# Designing a minibinder against a bacterial four-helix bundle protein

Target sequence: MRLANGIYDFTEKHKKVLSYSLRDQIERAALSVSNNVAEGFERGTTNELLMFIYIARGSAGEVRSMLCFIERRKGFDHFKAQNLDLKSIAEICSRQLRGRAEHLQNSDIKGQRHLNEKSRQQYET

Starting minibinder, 67 residues: MPPTPRARRLVRLAGDAIRNARRNPRLYRKLRRLFRRFLRAVRRGDRRRVDRLYERMADLFIGWARQ

A model of the two together, with the target as the first chain:
């Protein structure tokens, strides 16, 4: 949500210097992060959840790549701080999503007798 | 007849994965071939084939994206 709002504010502010195609692409990529994170959280199968997570991570990488492209264009030196902030947000999203994917895959692969969230509930009763 | 909510979700997931894979031409072509077959299965309501083709696309994409 934060990344998508930040990207839409950025593209609206700079619509005179950003082509429609570039604005459309970066906006779609940013929304893809938010939508896939939200939907992945609510899904039941491991492969569906992993798909949402890895798609969202790929989309965050796309946003970062497009911001790197934009910052090299003429007339964007004045807005370098905003661009840096948005790249940082996208990078944090990417790292968090990788961590979630790794955690999920480790839990699914091991299947160990160690405590997990289900076993923890058992102890609380 | 309209596809189930689950089938609509899987179509969107597979489509998004293909868009993400564009920078890898070999993976992109594999996913596109599977996606065409997958869409046909969705339109026919062949739920087993929808699930099978989705799992194949997911395995390819997740295997690549994990790197």
């Amino acid at each position: 949500m934060r990344l998508a709002n930040g990207i839409y504010d950025f593209t609206e502010k700079h619509k005179k210097v950003l082509s429609y195609s570039l604005r459309d692409q970066i906006e779609r990529a940013a929304l893809s992060v938010s939508n896939n994170v939200a939907e992945g959280f609510e899904r039941g199968t491991t492969n569906e959840l992993l798909m949402f997570i890895y798609i969202a991570r790929g989309s965050a990488g796309e946003v970062r790549s497009m911001l790197c492209f934009i910052e090299r264009r003429k007339g964007f030196d004045h807005f370098k701080a905003q661009n840096l902030d948005l790249k940082s947000i996208a990078e944090i999203c990417s790292r968090q999503l990788r961590g979630r994917a790794e955690h999920l895959q480790n839990s699914d692969i091991k299947g160990q007798r160690h405590l997990n969230e289900k076993s923890r509930q058992q102890y609380e009763t | 007849m309209p596809p189930t909510p689950r089938a609509r979700r899987l179509v969107r997931l597979a489509g998004d994965a293909i868009r993400n894979a564009r920078r890898n031409p070999r993976l992109y072509r594999k996913l596109r071939r599977l996606f065409r077959r997958f869409l046909r299965a969705v339109r026919r309501g062949d739920r087993r084939r929808v699930d099978r083709l989705y799992e194949r696309m997911a395995d390819l994409f997740i295997g690549w994206a994990r790197q």

The site lay mainly on a helical stretch of the target, where Leu50, Met51, Phe52, Tyr54 and Ile55 formed a hydrophobic patch bordered by Glu39, Arg43, Asn47, Glu48 and Glu62. The binder faced it with helices 1 and 3.

All structures were computed, and every change in binding reflects a model's assessment of the interface, not a measurement. Each variant was built on and compared with the incumbent, the best design so far.

## R9Q and F61P

This pair was strongly disfavored by the calculation. Binder Arg9 had formed a salt bridge with target Glu48 and rested against Arg43 and Phe52, while binder Phe61 had covered target Met51, Tyr54 and Ile55. The variant could not be placed reliably. Glutamine lacks the charge and proline disrupts helices, so either could have been responsible.

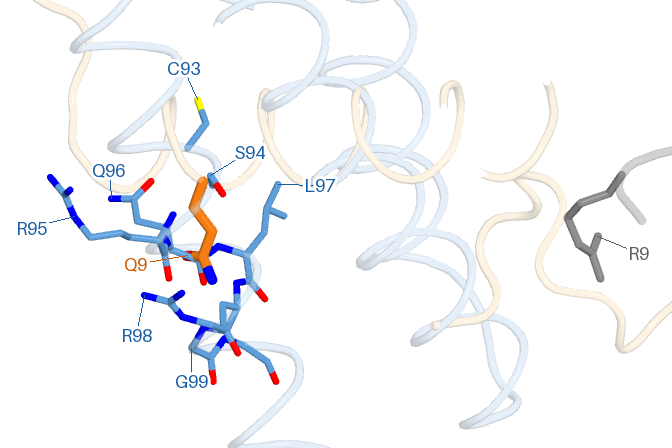
R9Q overlaid on the incumbent's pose near target Cys93 to Arg100, with old side chains gray, new ones orange and target residues blue. Here and below, any dashes link polar atoms that lie close in one sampled model; the text follows the consensus of the predictions, so the two can differ.

## D16Q and I62M

Predicted binding was reduced. Binder Asp16 had lain against target Ile55, and binder Ile62 against Leu50, Met51 and Tyr54. Flexible methionine may have fitted less well than branched isoleucine, but no dependable pose emerged, and the two effects could not be separated.

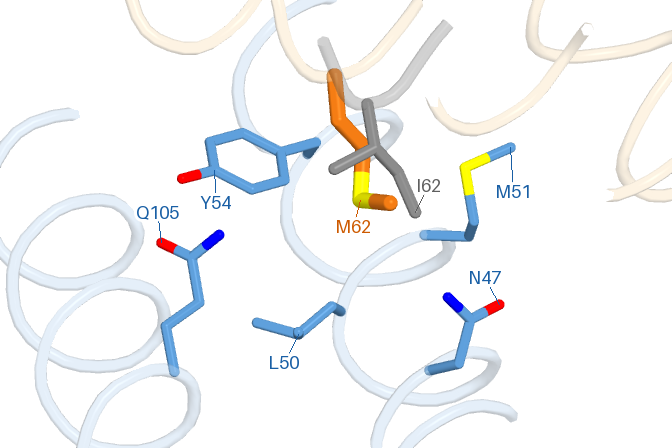
I62M with target Leu50, Met51 and Tyr54.

## R9E and L13F

The variant underperformed badly in silico. Its binding mode was uncertain, but glutamate would bring a negative charge toward target Glu48, and phenylalanine might crowd target Met51 and Phe52, where binder Leu13 had nestled.

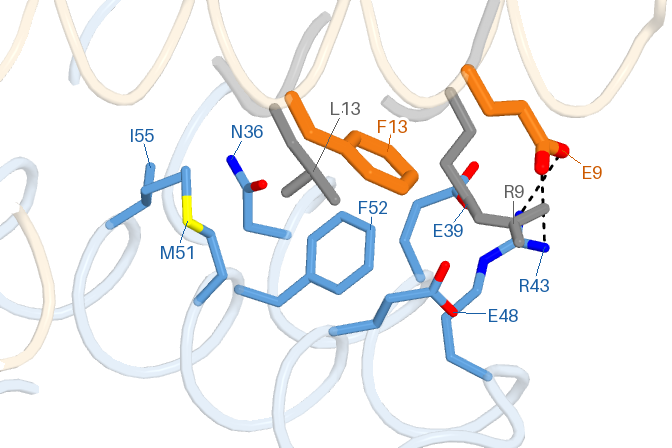
R9E and L13F with target Arg43, Glu48, Met51 and Phe52.

## R12P and I62T

These replacements were expected to reduce affinity sharply, and the model found no convincing arrangement. Proline removed the arginine that had paired with target Glu39 and probably distorted helix 1. Threonine offered less nonpolar surface to the target's hydrophobic patch.

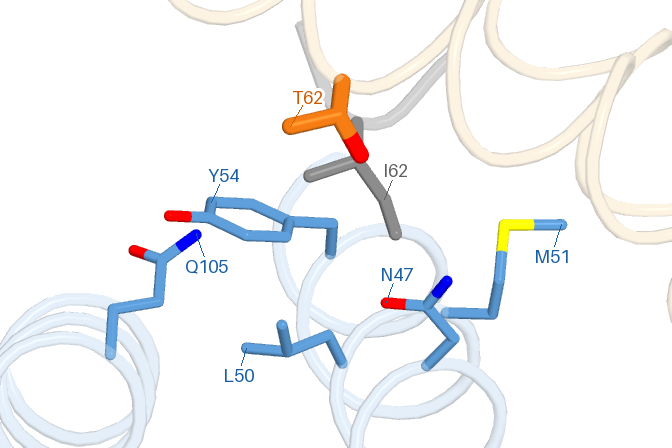
I62T overlaid on the incumbent's pose, with target Leu50, Met51 and Tyr54.

## R48A

R48A was predicted to be neutral. Binder Arg48, in helix 3, had made no consistent target contact, and alanine only grazed target Tyr123. The starting design remained the incumbent.

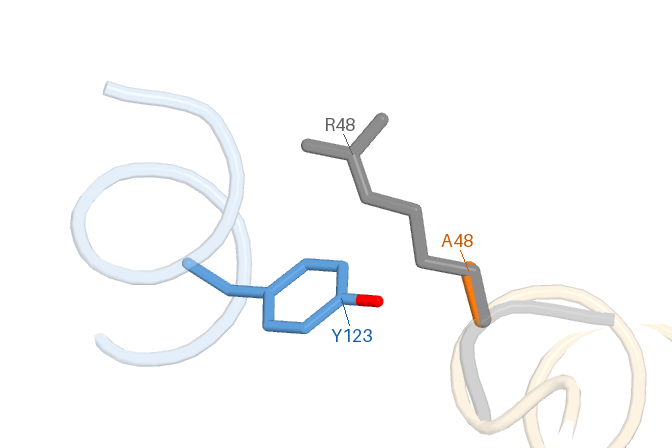
R48A near target Tyr123, with the earlier binder overlaid on the variant's pose.

## L10H

The calculation favored L10H, which became the incumbent. Binder Leu10, in helix 1, had leaned on target Glu48; histidine kept that contact and added a hydrogen bond. A polar ring plausibly suited the carboxylate better, enough to outweigh losing the salt bridge from binder Arg6 to Glu48 and the packing of binder Tyr54 against target Met51.

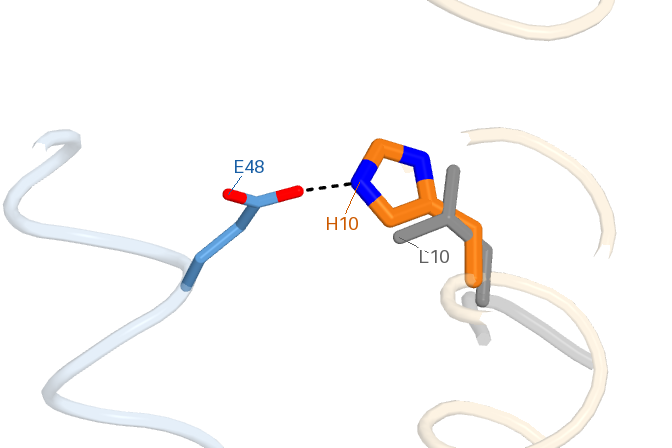
L10H beside target Glu48.

## R12E and I62L

Predicted binding fell steeply, leaving no trustworthy pose. Glutamate at binder position 12 would turn the attraction to target Glu39 into repulsion, and leucine would reshape the hydrophobic contact at position 62. All three variants that replaced Ile62 had fared worse, but each carried a second replacement.

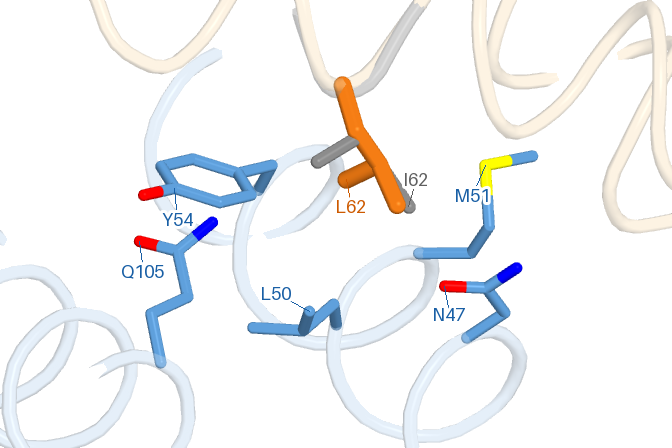
I62L overlaid on the incumbent's pose, with target Leu50, Met51 and Tyr54.

## N20M and Y54F

Together these were expected to enhance affinity, and both were carried forward. Binder Asn20 had met only target Ile55, whereas methionine also reached Gly58 and Ser59. Binder Tyr54 had skimmed target Asn47, Glu48 and Met51, whereas phenylalanine settled against the last two. Binder Arg6 also regained its salt bridge, and Ala58 contacted target Asn47. Fuller nonpolar packing was a plausible explanation, though neither replacement was tried alone.

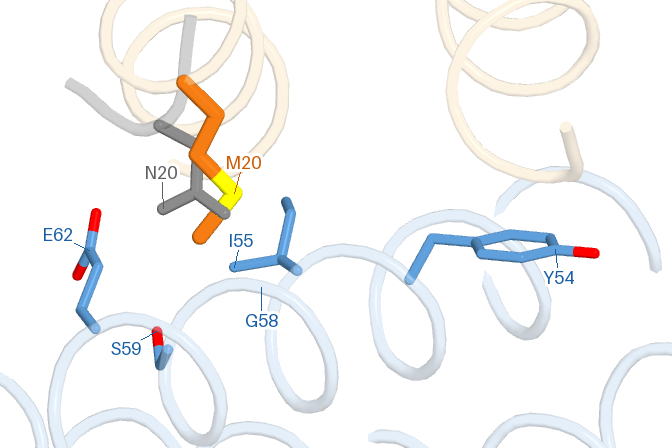
N20M with target Ile55, Gly58 and Ser59.

## D16G

D16G outperformed the incumbent in silico and took its place. Aspartate had pressed against target Ile55, which glycine scarcely reached. Other helix 1 residues gained contacts: Arg9 hydrogen-bonded to the backbone of target Arg43, Leu13 met Glu48, and Arg19 hydrogen-bonded to Ser59. Removing a side chain may have let the helix seat better. Loss of charge might also have helped, although the earlier D16Q, paired with I62M, could not settle that.

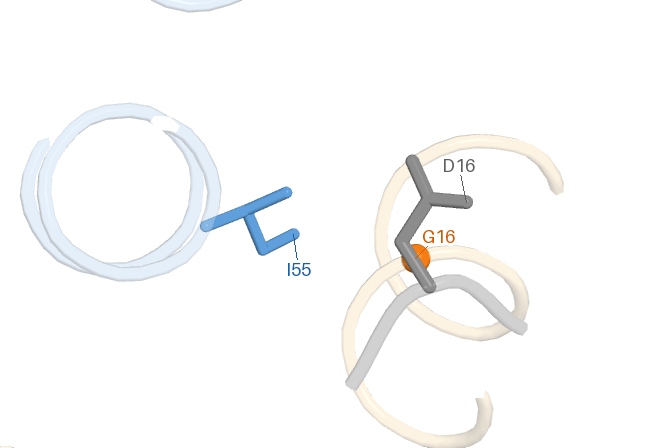
D16G opposite target Ile55.

## L13R

This replacement was predicted to be highly deleterious. Binder Leu13 had fitted among target Glu48, Met51 and Phe52, but arginine retained only Phe52. The pose shifted, binder Arg6 lost its salt bridge, and Arg9 lost its hold on the target's Arg43 backbone and Phe52. A long, charged side chain apparently could not fill this hydrophobic position, even with acidic residues nearby.

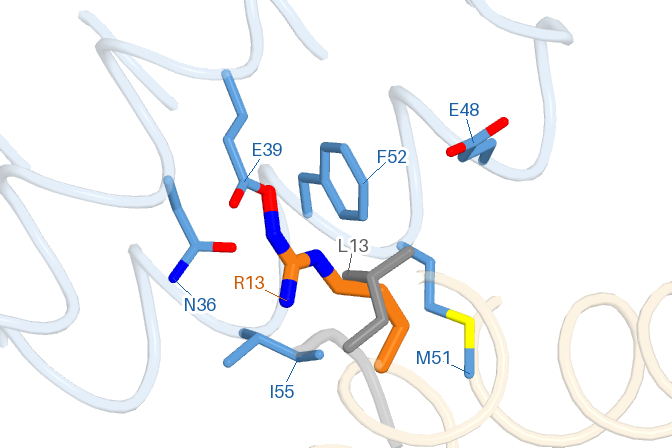
L13R with target Glu48, Met51 and Phe52.

## A14I and G63P

The calculation disfavored this variant. Like alanine, isoleucine at binder position 14 only brushed target Met51, and position 63 had no lasting target contact with either residue. Binder Arg19 lost its hydrogen bond to target Ser59. The contacts explained little; added bulk in helix 1 or proline in helix 3 may have strained the binder.

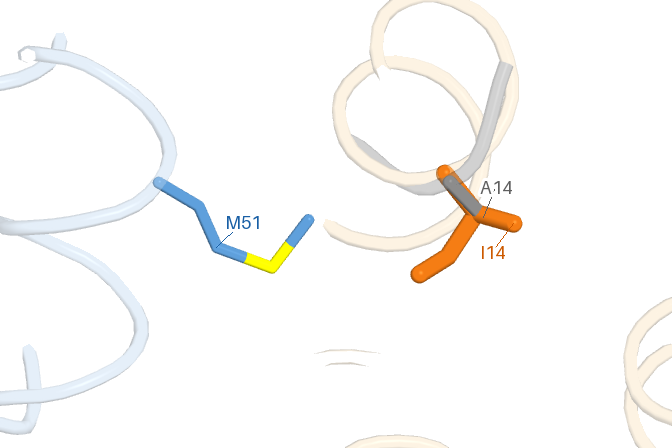
A14I near target Met51.

## R19H

Predicted binding was essentially unchanged. Binder Arg19 had made a hydrogen bond to target Ser59 and a salt bridge to Glu62. Histidine kept only a hydrogen bond to Glu62, but binder Arg22 formed a salt bridge there, probably compensating. R19H was not retained.

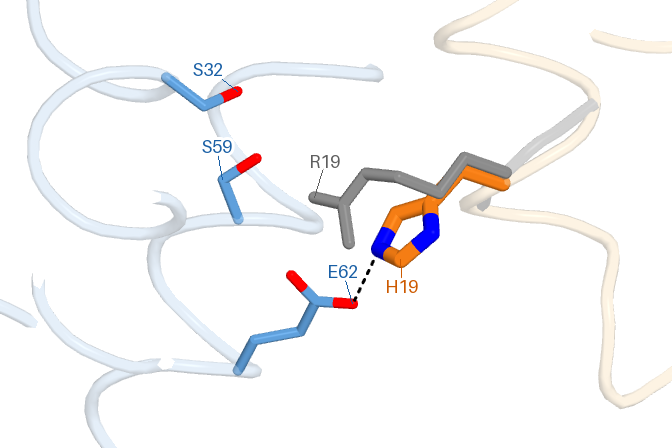
R19H with target Ser59 and Glu62.

## R19H and R23G

This combination performed on a par with the incumbent in silico and was not adopted. Binder His19 and Arg22 again engaged target Glu62. Loop position 23 made no persistent target contact as arginine or glycine, consistent with its replacement adding no evident effect.

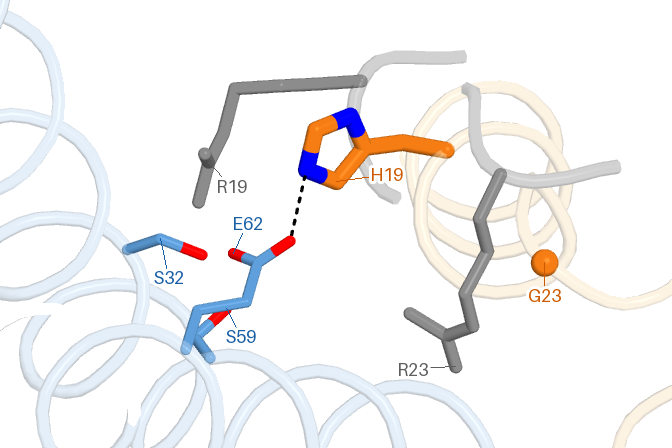
R19H and R23G, with target Ser59 and Glu62.

## V50A

V50A was expected to leave affinity about the same. Neither valine nor alanine at this helix 3 position engaged the target steadily, and the incumbent stood.

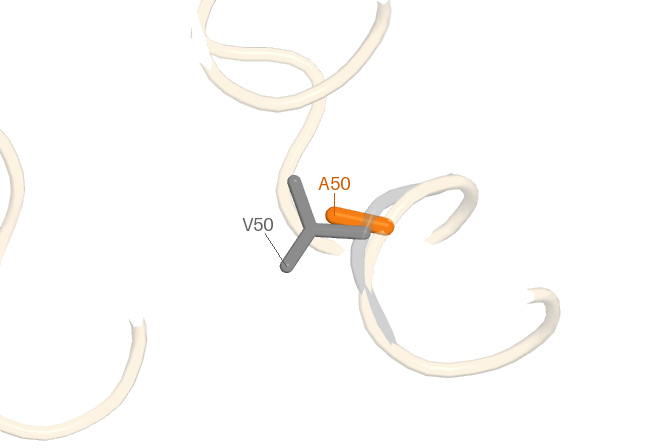
V50A, with no target residue close enough to be drawn.

## R19H and M20P

The pair was heavily disfavored by the calculation, and its position on the target was unresolved. Since R19H alone had been neutral, proline was the likely cause. It removed the methionine lying against target Ile55 and Gly58 and, lacking a backbone amide hydrogen, probably disturbed helix 1.

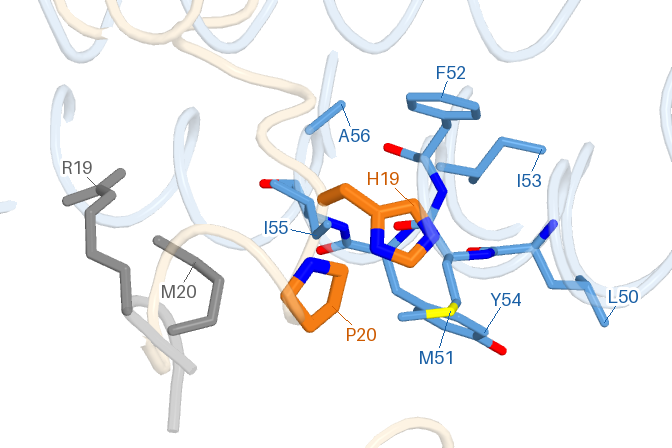
R19H and M20P overlaid on the incumbent's pose, with target Leu50 to Ala56.

## R66L

R66L was predicted to be deleterious. Binder Arg66, at the end of helix 3, had made glancing contacts with target Tyr54, Arg98 and Gln105, while leucine lay more firmly against Gln105 alone. These contacts did not clearly explain the decline, though a polar side chain may suit this edge of the site.

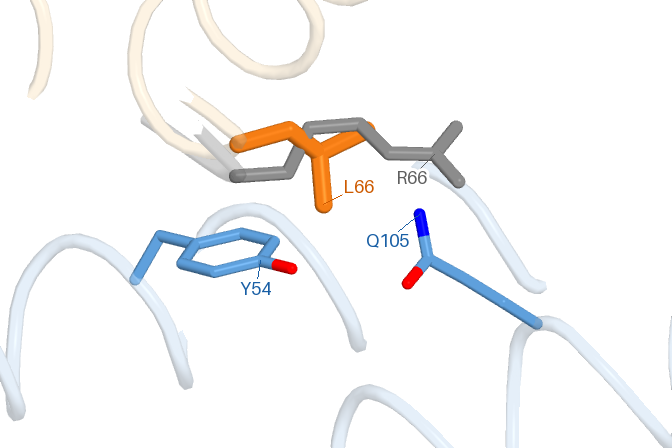
R66L with target Tyr54 and Gln105.

## A17Y

A large loss of affinity was predicted for A17Y. Binder Ala17, in helix 1, had sat in light contact with target Met51 and Ile55. The variant yielded no credible pose, suggesting that there was too little room for an aromatic ring.

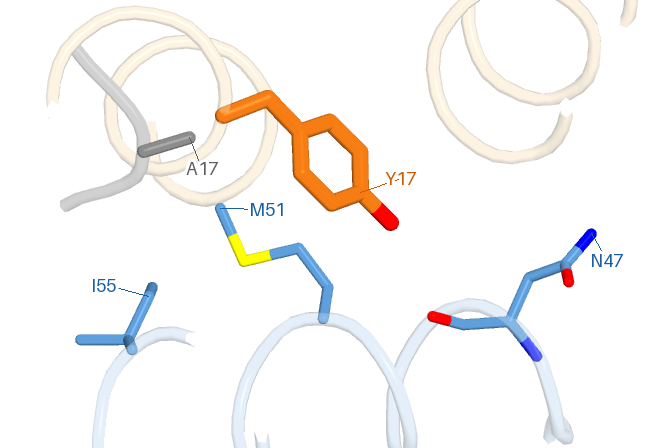
A17Y with target Met51 and Ile55.

## The resulting design

The best design carried L10H, D16G, N20M and Y54F. It far outperformed the starting design in silico, and its interface was modelled with confidence.

Final sequence: MPPTPRARRHVRLAGGAIRMARRNPRLYRKLRRLFRRFLRAVRRGDRRRVDRLFERMADLFIGWARQ

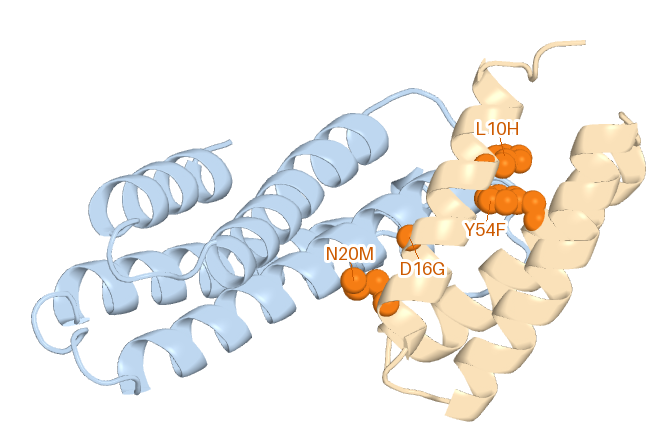
The whole final complex, with the target pale blue, the binder pale orange and side chains that differ from the start as orange spheres.

## What this target wants from a binder

The predictions favored a hydrophobic center over target Met51, Phe52, Tyr54 and Ile55. Binder Leu13, Ala58, Phe61 and Ile62 supplied it, with Ala65, Met20 and Phe54 extending the coverage. Leu13 had the most direct support, since Phe61 and Ile62 were only replaced alongside other residues. Opposite target Ile55, small side chains were preferred: glycine at binder position 16 and alanine at 17.

At the rim, the modelled interface relied on positive charges and hydrogen bonds. Binder Arg6, Arg9 and His10 engaged target Glu48, Arg9 and Arg12 paired with Glu39, and Glu55 and Asp59 hydrogen-bonded to Asn47. Target Glu62 accepted either Arg19 or His19 assisted by Arg22. Binder positions 23, 48 and 50 tolerated smaller residues.

The calculations argued against arginine at binder position 13, a bulky ring at 17 and leucine at 66. On the weaker evidence of paired replacements, they also discouraged acidic residues at 9 and 12 and proline within either binding helix.